# Designing a minibinder for a protein-tyrosine-phosphatase

The surface this binder covers on a protein-tyrosine-phosphatase from Roseateles toxinivorans spans two strands, the helices beside them and several loops bearing charged side chains. The 77-residue binder lays its own strand between those target strands, with a helix before it and another after. All structures and effects described here are computed predictions, untested by experiment.

Target sequence: MANVCRSPMAKVTCEAIAGTLLPRPTGLRALLKRKALCFDSAGAKAGLGRAQADARAQKALKGRGYGPAKQRARRVTTSDFIHCDLILAMDSAVLSDLQQQCPAVHQHKLHLFLDFTPELRGQDVPDPYFGDAAGFAHALSLCETGAQHLVRALIQGEVPGVRLKTN

Starting binder sequence: SSALERYRRAFKAYLEREVEELEAEEEDEADRRAARRYRRRRRAGEISIVFAYNQDNYTLEELEEAYRDLLRRRARR

In silico complex, binder last:
Amino acid sequence: MANVCRSPMAKVTCEAIAGTLLPRPTGLRALLKRKALCFDSAGAKAGLGRAQADARAQKALKGRGYGPAKQRARRVTTSDFIHCDLILAMDSAVLSDLQQQCPAVHQHKLHLFLDFTPELRGQDVPDPYFGDAAGFAHALSLCETGAQHLVRALIQGEVPGVRLKTN
Amino acid sequence: SSALERYRRAFKAYLEREVEELEAEEEDEADRRAARRYRRRRRAGEISIVFAYNQDNYTLEELEEAYRDLLRRRARR
């Protein structure tokens, strides 16, 4: 049905890992539902509008105890380039597409998702669209590994130009 | 049959064009909505990270569903 696969898995895994590694908000922050790290998913090109996450990606997430991917597909906008702290491409073809669109002054925000994982630097999360359940499991495992390294780097202040506020 | 394949291919191309045009019409409002969201996040001290993908692989049926969803969303405007 839907065919958005990789980035919803990256979003859900990052949210879960951030929830584990960051203190739970208390008081006013909990009441306002504020989060130190906000993760989103967006398409670099025109696509299927507001498609849901692929049912196979949802099944893979559920099988590992994650909640469902709730975000519908959307396109990257000019405001994403201007206002996001990081825009992370799931593969090198997506990275190239983003580079063609991104204003020069904001190009420093663009990275390959797995570049934050030293052992996997330069590698893609393959699109599992044509794969079977093993293909989706592989993509999810890459998202989990990438998310652990990314969230740790953010918390430890190791991402240039990104400052996490603790309170 | 080859006639059905030609019809499906032509219809898919037509719908791709329709979706592209409708999404382009919505681009300015979507961008303004994102800008407001980001200003709120920045005032709250929140860090924003976007994971980017491409939807290069889809069937005619998936495209039809997306098109109908887009039309339903526009009808509520």

Each mutant alters the baseline, meaning the best binder so far.

## The approach to the strand and the first helix

Q: Can the E46A mutant out-bind the baseline?

A: Yes, it is predicted to. Binder Glu46, in the loop before the strand, hydrogen-bonds to the backbone of target Lys35 and rests against Cys38. Alanine only grazes them, but neighbouring binder Ile47 gains contact with target Arg163. The long acidic side chain seems dispensable, though the contacts do not clearly explain the gain. E46A is kept.

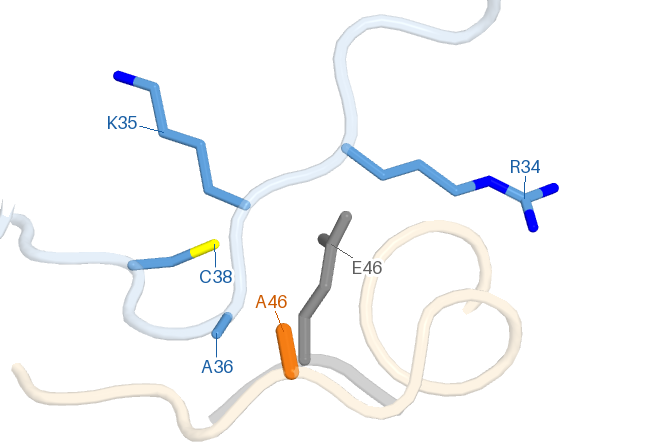
E46A beside target Lys35, Ala36 and Cys38, with the old side chain gray, the new one orange and target residues blue. Each close-up shows one of several predicted models, with close polar atoms joined by dashes; the text follows the consensus of the predictions, so the two can differ.

Q: What is the impact of E23W+Y38H+S48Y on binding strength?

A: Predicted strength decreases, so the baseline stays. In the binder's first helix, Trp23 trades a hydrogen bond to the target's Gly49 backbone for simple packing, while His38 keeps the bond to target Asp80 but loses Cys84. On the binder strand, Tyr48 preserves backbone pairing and reaches target Cys38. The lost hydrogen bond may matter, but no mutation is isolated.

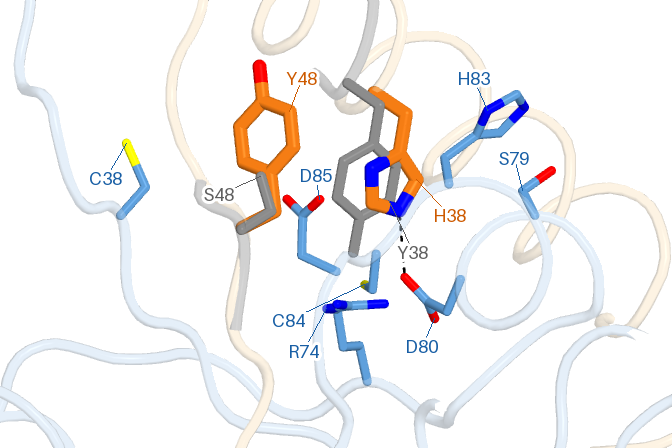
S48Y and Y38H near target Cys38, Asp80, His83 and Cys84.

Q: Is A13E deleterious to binding?

A: No, it is predicted to be neutral and is not kept. Neither alanine nor glutamate makes lasting contact with the target from this first-helix position.

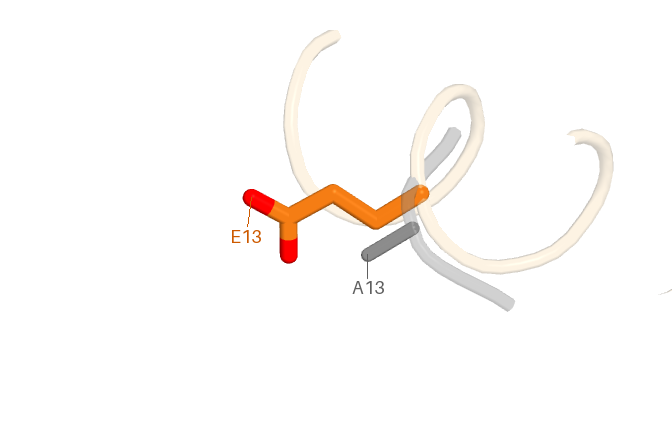
A13E, with no target residue close enough to draw.

## The two helices and the loop after the strand

Q: Does E16L+A30D+A34Q+E62A make a better or a worse binder?

A: A better one, as modelled, and all four mutations are kept. Along the binder's first helix, Leu16 brushes target Ala46 and Gly47, Asp30 forms a salt bridge with target Arg50, and Gln34 hydrogen-bonds to target Arg74. Binder Glu26 now pairs with that Arg50 too. In the second helix, position 62 shifts from target Met1 to Ala2. Giving the arginines acidic and polar partners plausibly helps, though the credit cannot be divided.

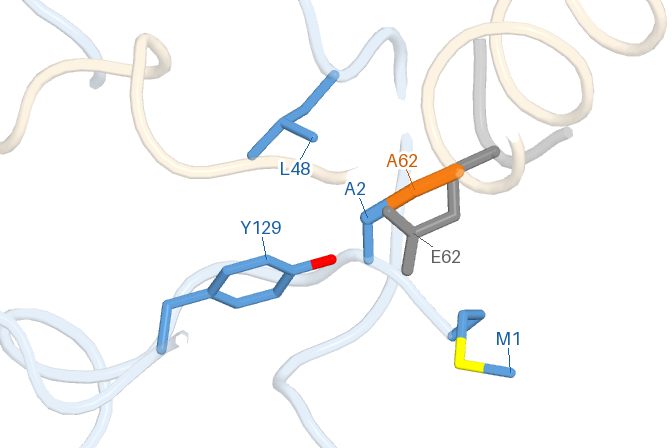
E62A near target Met1, Ala2, Leu48 and Tyr129.

Q: If you tried E27A+R41N+Y67R, what outcome would you anticipate?

A: An improvement is predicted, and this becomes the baseline. Binder Asn41, late in the first helix, stays against target Cys38 but gives up arginine's salt bridge to Asp40. Binder helix positions 27 and 67 have no stable contacts before or after. On the strand, binder Val50 shifts toward target Asp40 and Ser41, and binder Phe51 gains target Met90. The strand may sit better, but the cause is unclear.

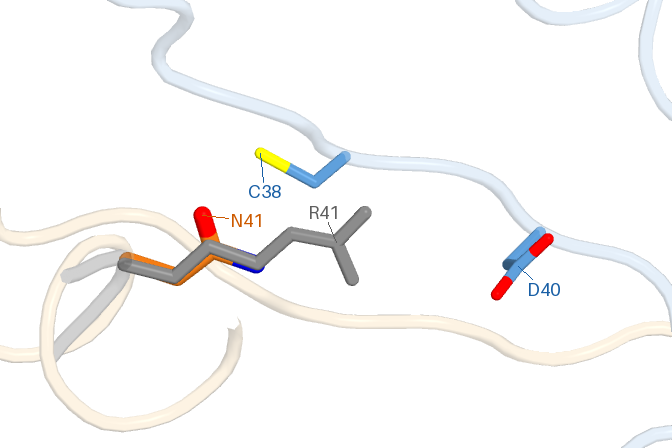
R41N beside target Cys38 and Asp40.

Q: How does A13E+E21K+D56E affect recognition of the target?

A: Computed recognition looks essentially the same, and the baseline stands. Binder positions 13 and 21 stay clear of the target. In the loop after the strand, binder Glu56 loses aspartate's salt bridge to target Lys45 and only skims Ala93, suggesting that this bridge contributes little.

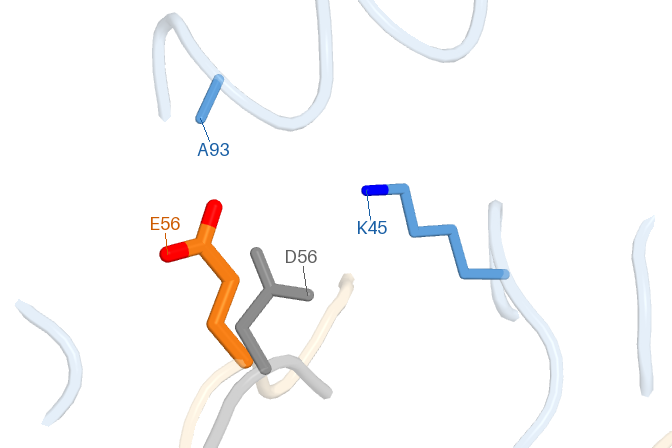
D56E near target Lys45 and Ala93.

Q: Can E26K+A35S+Q55Y+A62I out-bind the baseline?

A: No, it is predicted to fall far short and is dropped. Binder Tyr55 spreads from target Leu48 onto Asn3, Val4 and Gly47, binder Ile62 moves to target Met1, and binder Ser35 makes only glancing contact. Meanwhile, target Arg50 loses its salt bridges to binder positions 26 and 30. Reversing a charge beside that arginine probably costs more than the added packing returns.

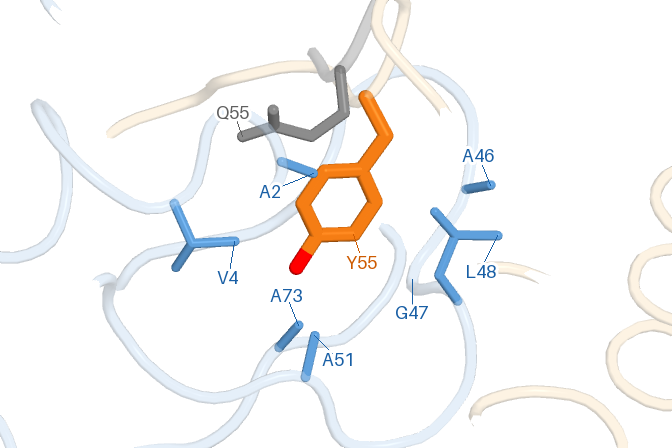
Q55Y near target Val4, Gly47 and Leu48.

## The strand's edge and the target's basic loops

Q: What does N41D+S48W+R73W do to binding strength?

A: Modelled strength decreases sharply, so nothing is kept. Binder Asp41 nearly loses target Cys38 and brings a negative charge near target Asp40. Binder Trp48 retains backbone pairing while adding bulk against target Cys38 and Phe39. Binder Trp73, in the second helix, removes a repulsion with target Arg50. Crowding or the new acid could be responsible.

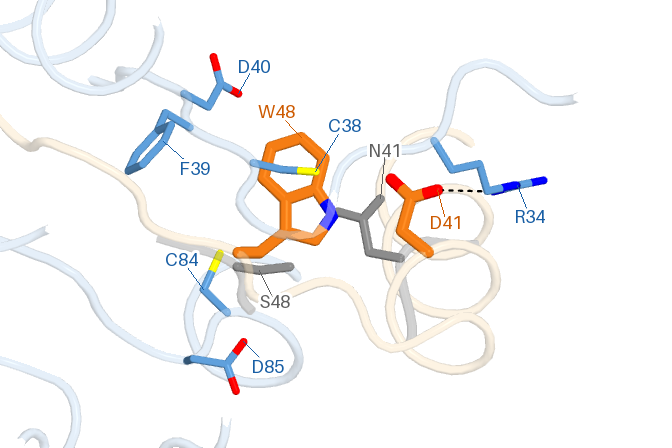
S48W and N41D near target Cys38, Phe39, Asp40 and Cys84.

Q: Is E23D+D30R+Q34A+A46R deleterious to binding?

A: Yes, strongly so in the prediction, and it is discarded. Binder Glu23 hydrogen-bonds to the target backbone at Gly47 and Gly49 and pairs with target Arg75; the shorter aspartate does neither. Binder Arg30 loses the bridge to target Arg50, as does binder Glu26, and binder Ala34 no longer reaches target Arg74. These losses apparently outweigh binder Arg46's new bond to the target's Lys35 backbone.

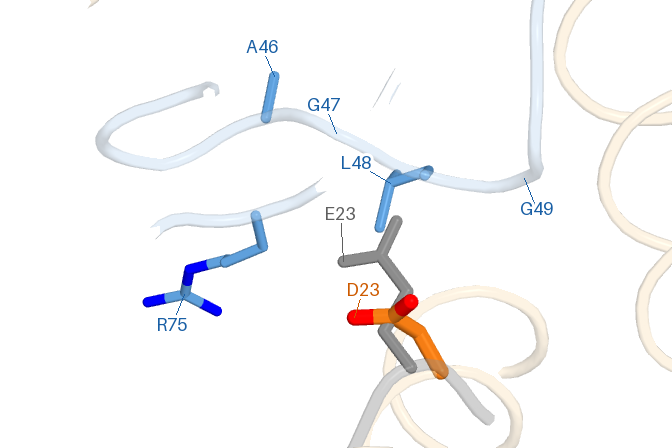
E23D beside target Gly47, Gly49 and Arg75.

## The central strand and its surroundings

Q: Would you judge A46G+F51I+D56E a better or a worse binder?

A: Neither; predicted binding stays comparable, and the baseline is retained. Binder Phe51 fills a largely hydrophobic target pocket. Isoleucine keeps the backbone bonds and contact with target Ser7, Ala10, Lys11 and Met90, but loses others, including Phe39, Leu88 and Phe113. Binder Gly46 makes little contact, and binder Glu56 keeps the bridge to target Lys45 while nearing like-charged Asp97. In this combination, the aromatic ring appears unnecessary.

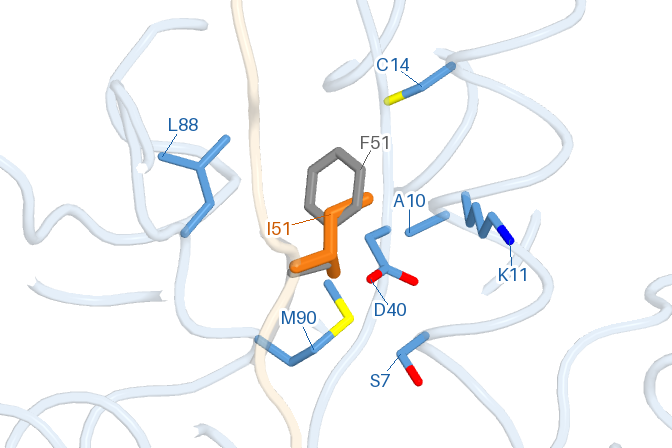
F51I among target Ser7, Ala10, Lys11, Leu88 and Met90.

Q: What would you anticipate from R39A?

A: Essentially no change in computed binding, so it is not adopted. This first-helix position engages no target residue steadily with either side chain, which probably explains the tolerance.

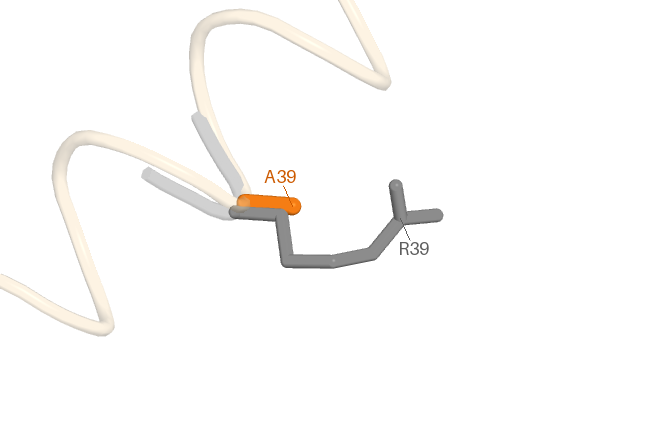
R39A, with no target residue within drawing range.

Q: What effect does V50Y+N54Q+E65Q+R73Q have on recognition?

A: Predicted recognition suffers greatly, and the baseline holds. Binder Tyr50 keeps the strand pairing and extends to target Val76, Cys84 and Ile87. Binder Gln54 preserves the bond to target Asp97, binder Gln65 leaves target Met1, and binder Gln73 hydrogen-bonds to target Arg50, which loses its bridge to binder Glu26. Despite its extra contacts, tyrosine may be too large here.

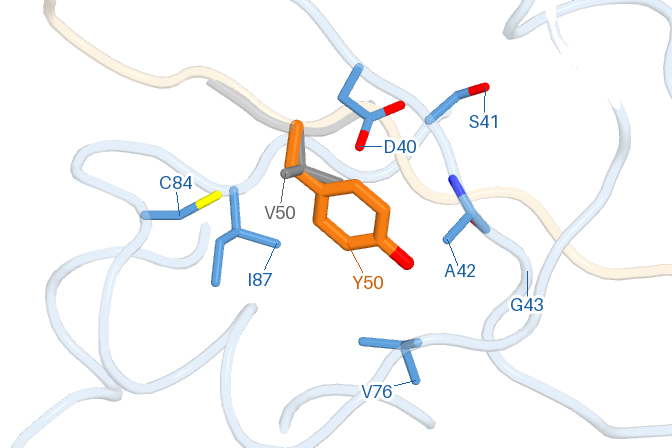
V50Y among target Ser41, Ala42, Val76, Cys84 and Ile87.

Q: Can A13E alone out-bind the present baseline?

A: No, the prediction is a tie, and alanine stays. Binder position 13 still lacks a partner. Target Cys84 exchanges contact with binder Ser48 for Val50, with no apparent consequence.

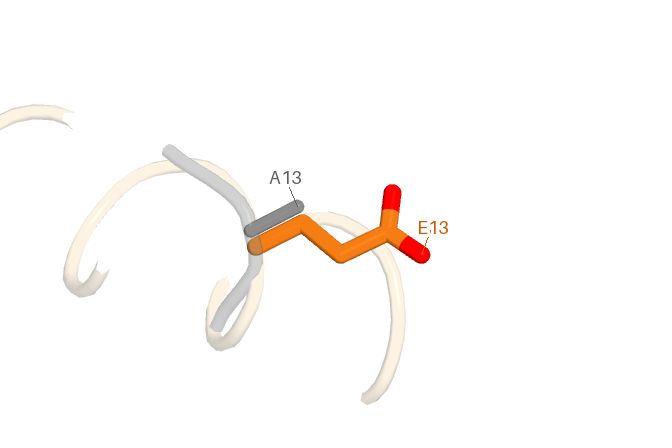
A13E, without any target residue near enough to show.

Q: How does F51Y+N54P+A62V change binding strength?

A: Expected strength decreases steeply, and the mutant is set aside. Binder Tyr51 brings a hydroxyl into the hydrophobic pocket and loses target Leu150. Binder Pro54 forfeits the hydrogen bond to target Asp97, while binder Val62 touches target Met1 and Ala2. Burying a polar group or constraining the loop could each explain the decline.

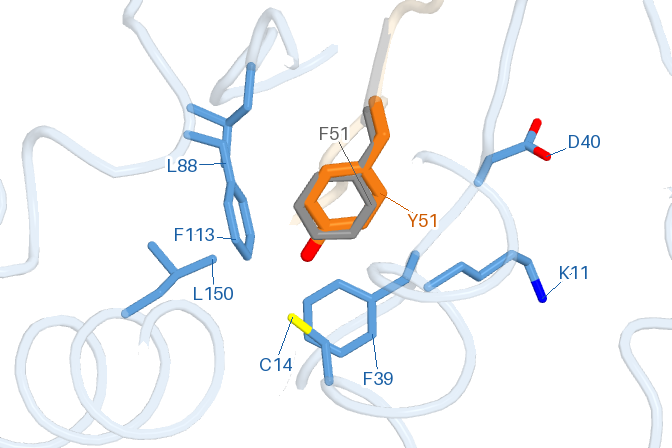
F51Y among target Cys14, Phe39, Leu88, Phe113 and Leu150.

## The first helix and the target's glycine-containing loop

Q: Is L16I+V19G+A44V+V50Y deleterious to binding?

A: Yes, a large loss is predicted, and none of it is kept. Binder Ile16 only brushes target Leu48, binder Gly19 loses target Gly47, and binder Glu23 loses its bonds to that loop's backbone. Binder Val44 and Tyr50 both add packing. Glycine may loosen the helix, and V50Y again accompanies a steep decline, but neither is tested alone.

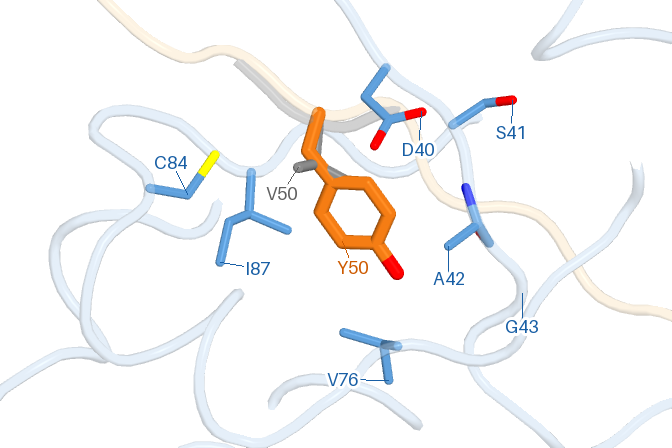
V50Y near target Asp40, Ser41, Val76 and Ile87.

Q: Does E23Q give a better or a worse binder?

A: A worse one by prediction, so glutamate stays. Binder Gln23 still rests on target Ala46 but loses the salt bridge to Arg75 and the bonds to the Gly47 and Gly49 backbone. Since glutamine is similar in size, this single change points to the charged carboxylate as the useful feature.

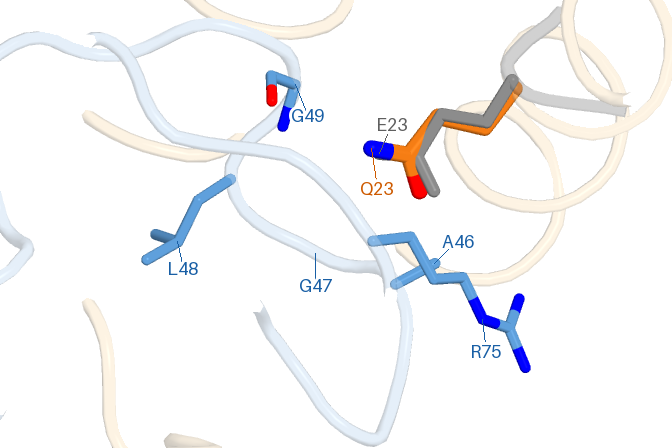
E23Q beside target Ala46, Gly47, Gly49 and Arg75.

## The whole interface

The best design carries E16L+E27A+A30D+A34Q+R41N+E46A+E62A+Y67R. It is predicted to bind far better than the starting binder, with a confidently modelled interface.

Final binder sequence: SSALERYRRAFKAYLLREVEELEAEEADEDDRRQARRYRRNRRAGAISIVFAYNQDNYTLEALEEARRDLLRRRARR

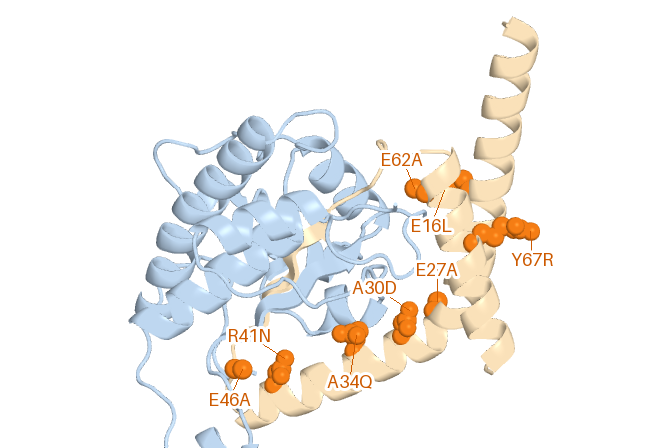
The final complex, with the target pale blue, the binder pale orange and side chains that differ from the start as orange spheres.

The predictions favor a binder whose strand, Ile47 to Tyr53, pairs through its backbone with both target strands. It carries hydrophobic side chains at 47, 49 and 51, with phenylalanine or possibly isoleucine at 51, and compact ones at 48 and 50. Binder Asp31, Tyr38 and Asn54 add hydrogen bonds to target Ser79, Asp80 and Asp97 respectively, though their separate contributions are untested.

On the binder's first helix, the clearest preference is glutamate at 23, with the reach and charge to engage the target's Gly47 and Gly49 backbone and Arg75. The favored designs also have acids at binder positions 26 and 30 facing target Arg50, glutamine at 34, asparagine at 41 and a small residue at loop position 46. Binder positions 13 and 39 tolerate the changes tried.

The predictions argue against replacing binder Glu23. Less certainly, because these mutations come in groups, they disfavor positive charge at binder positions 26 and 30, aromatic bulk at 48 and 50, glycine at 19, aspartate at 41, tyrosine at 51 and proline at 54.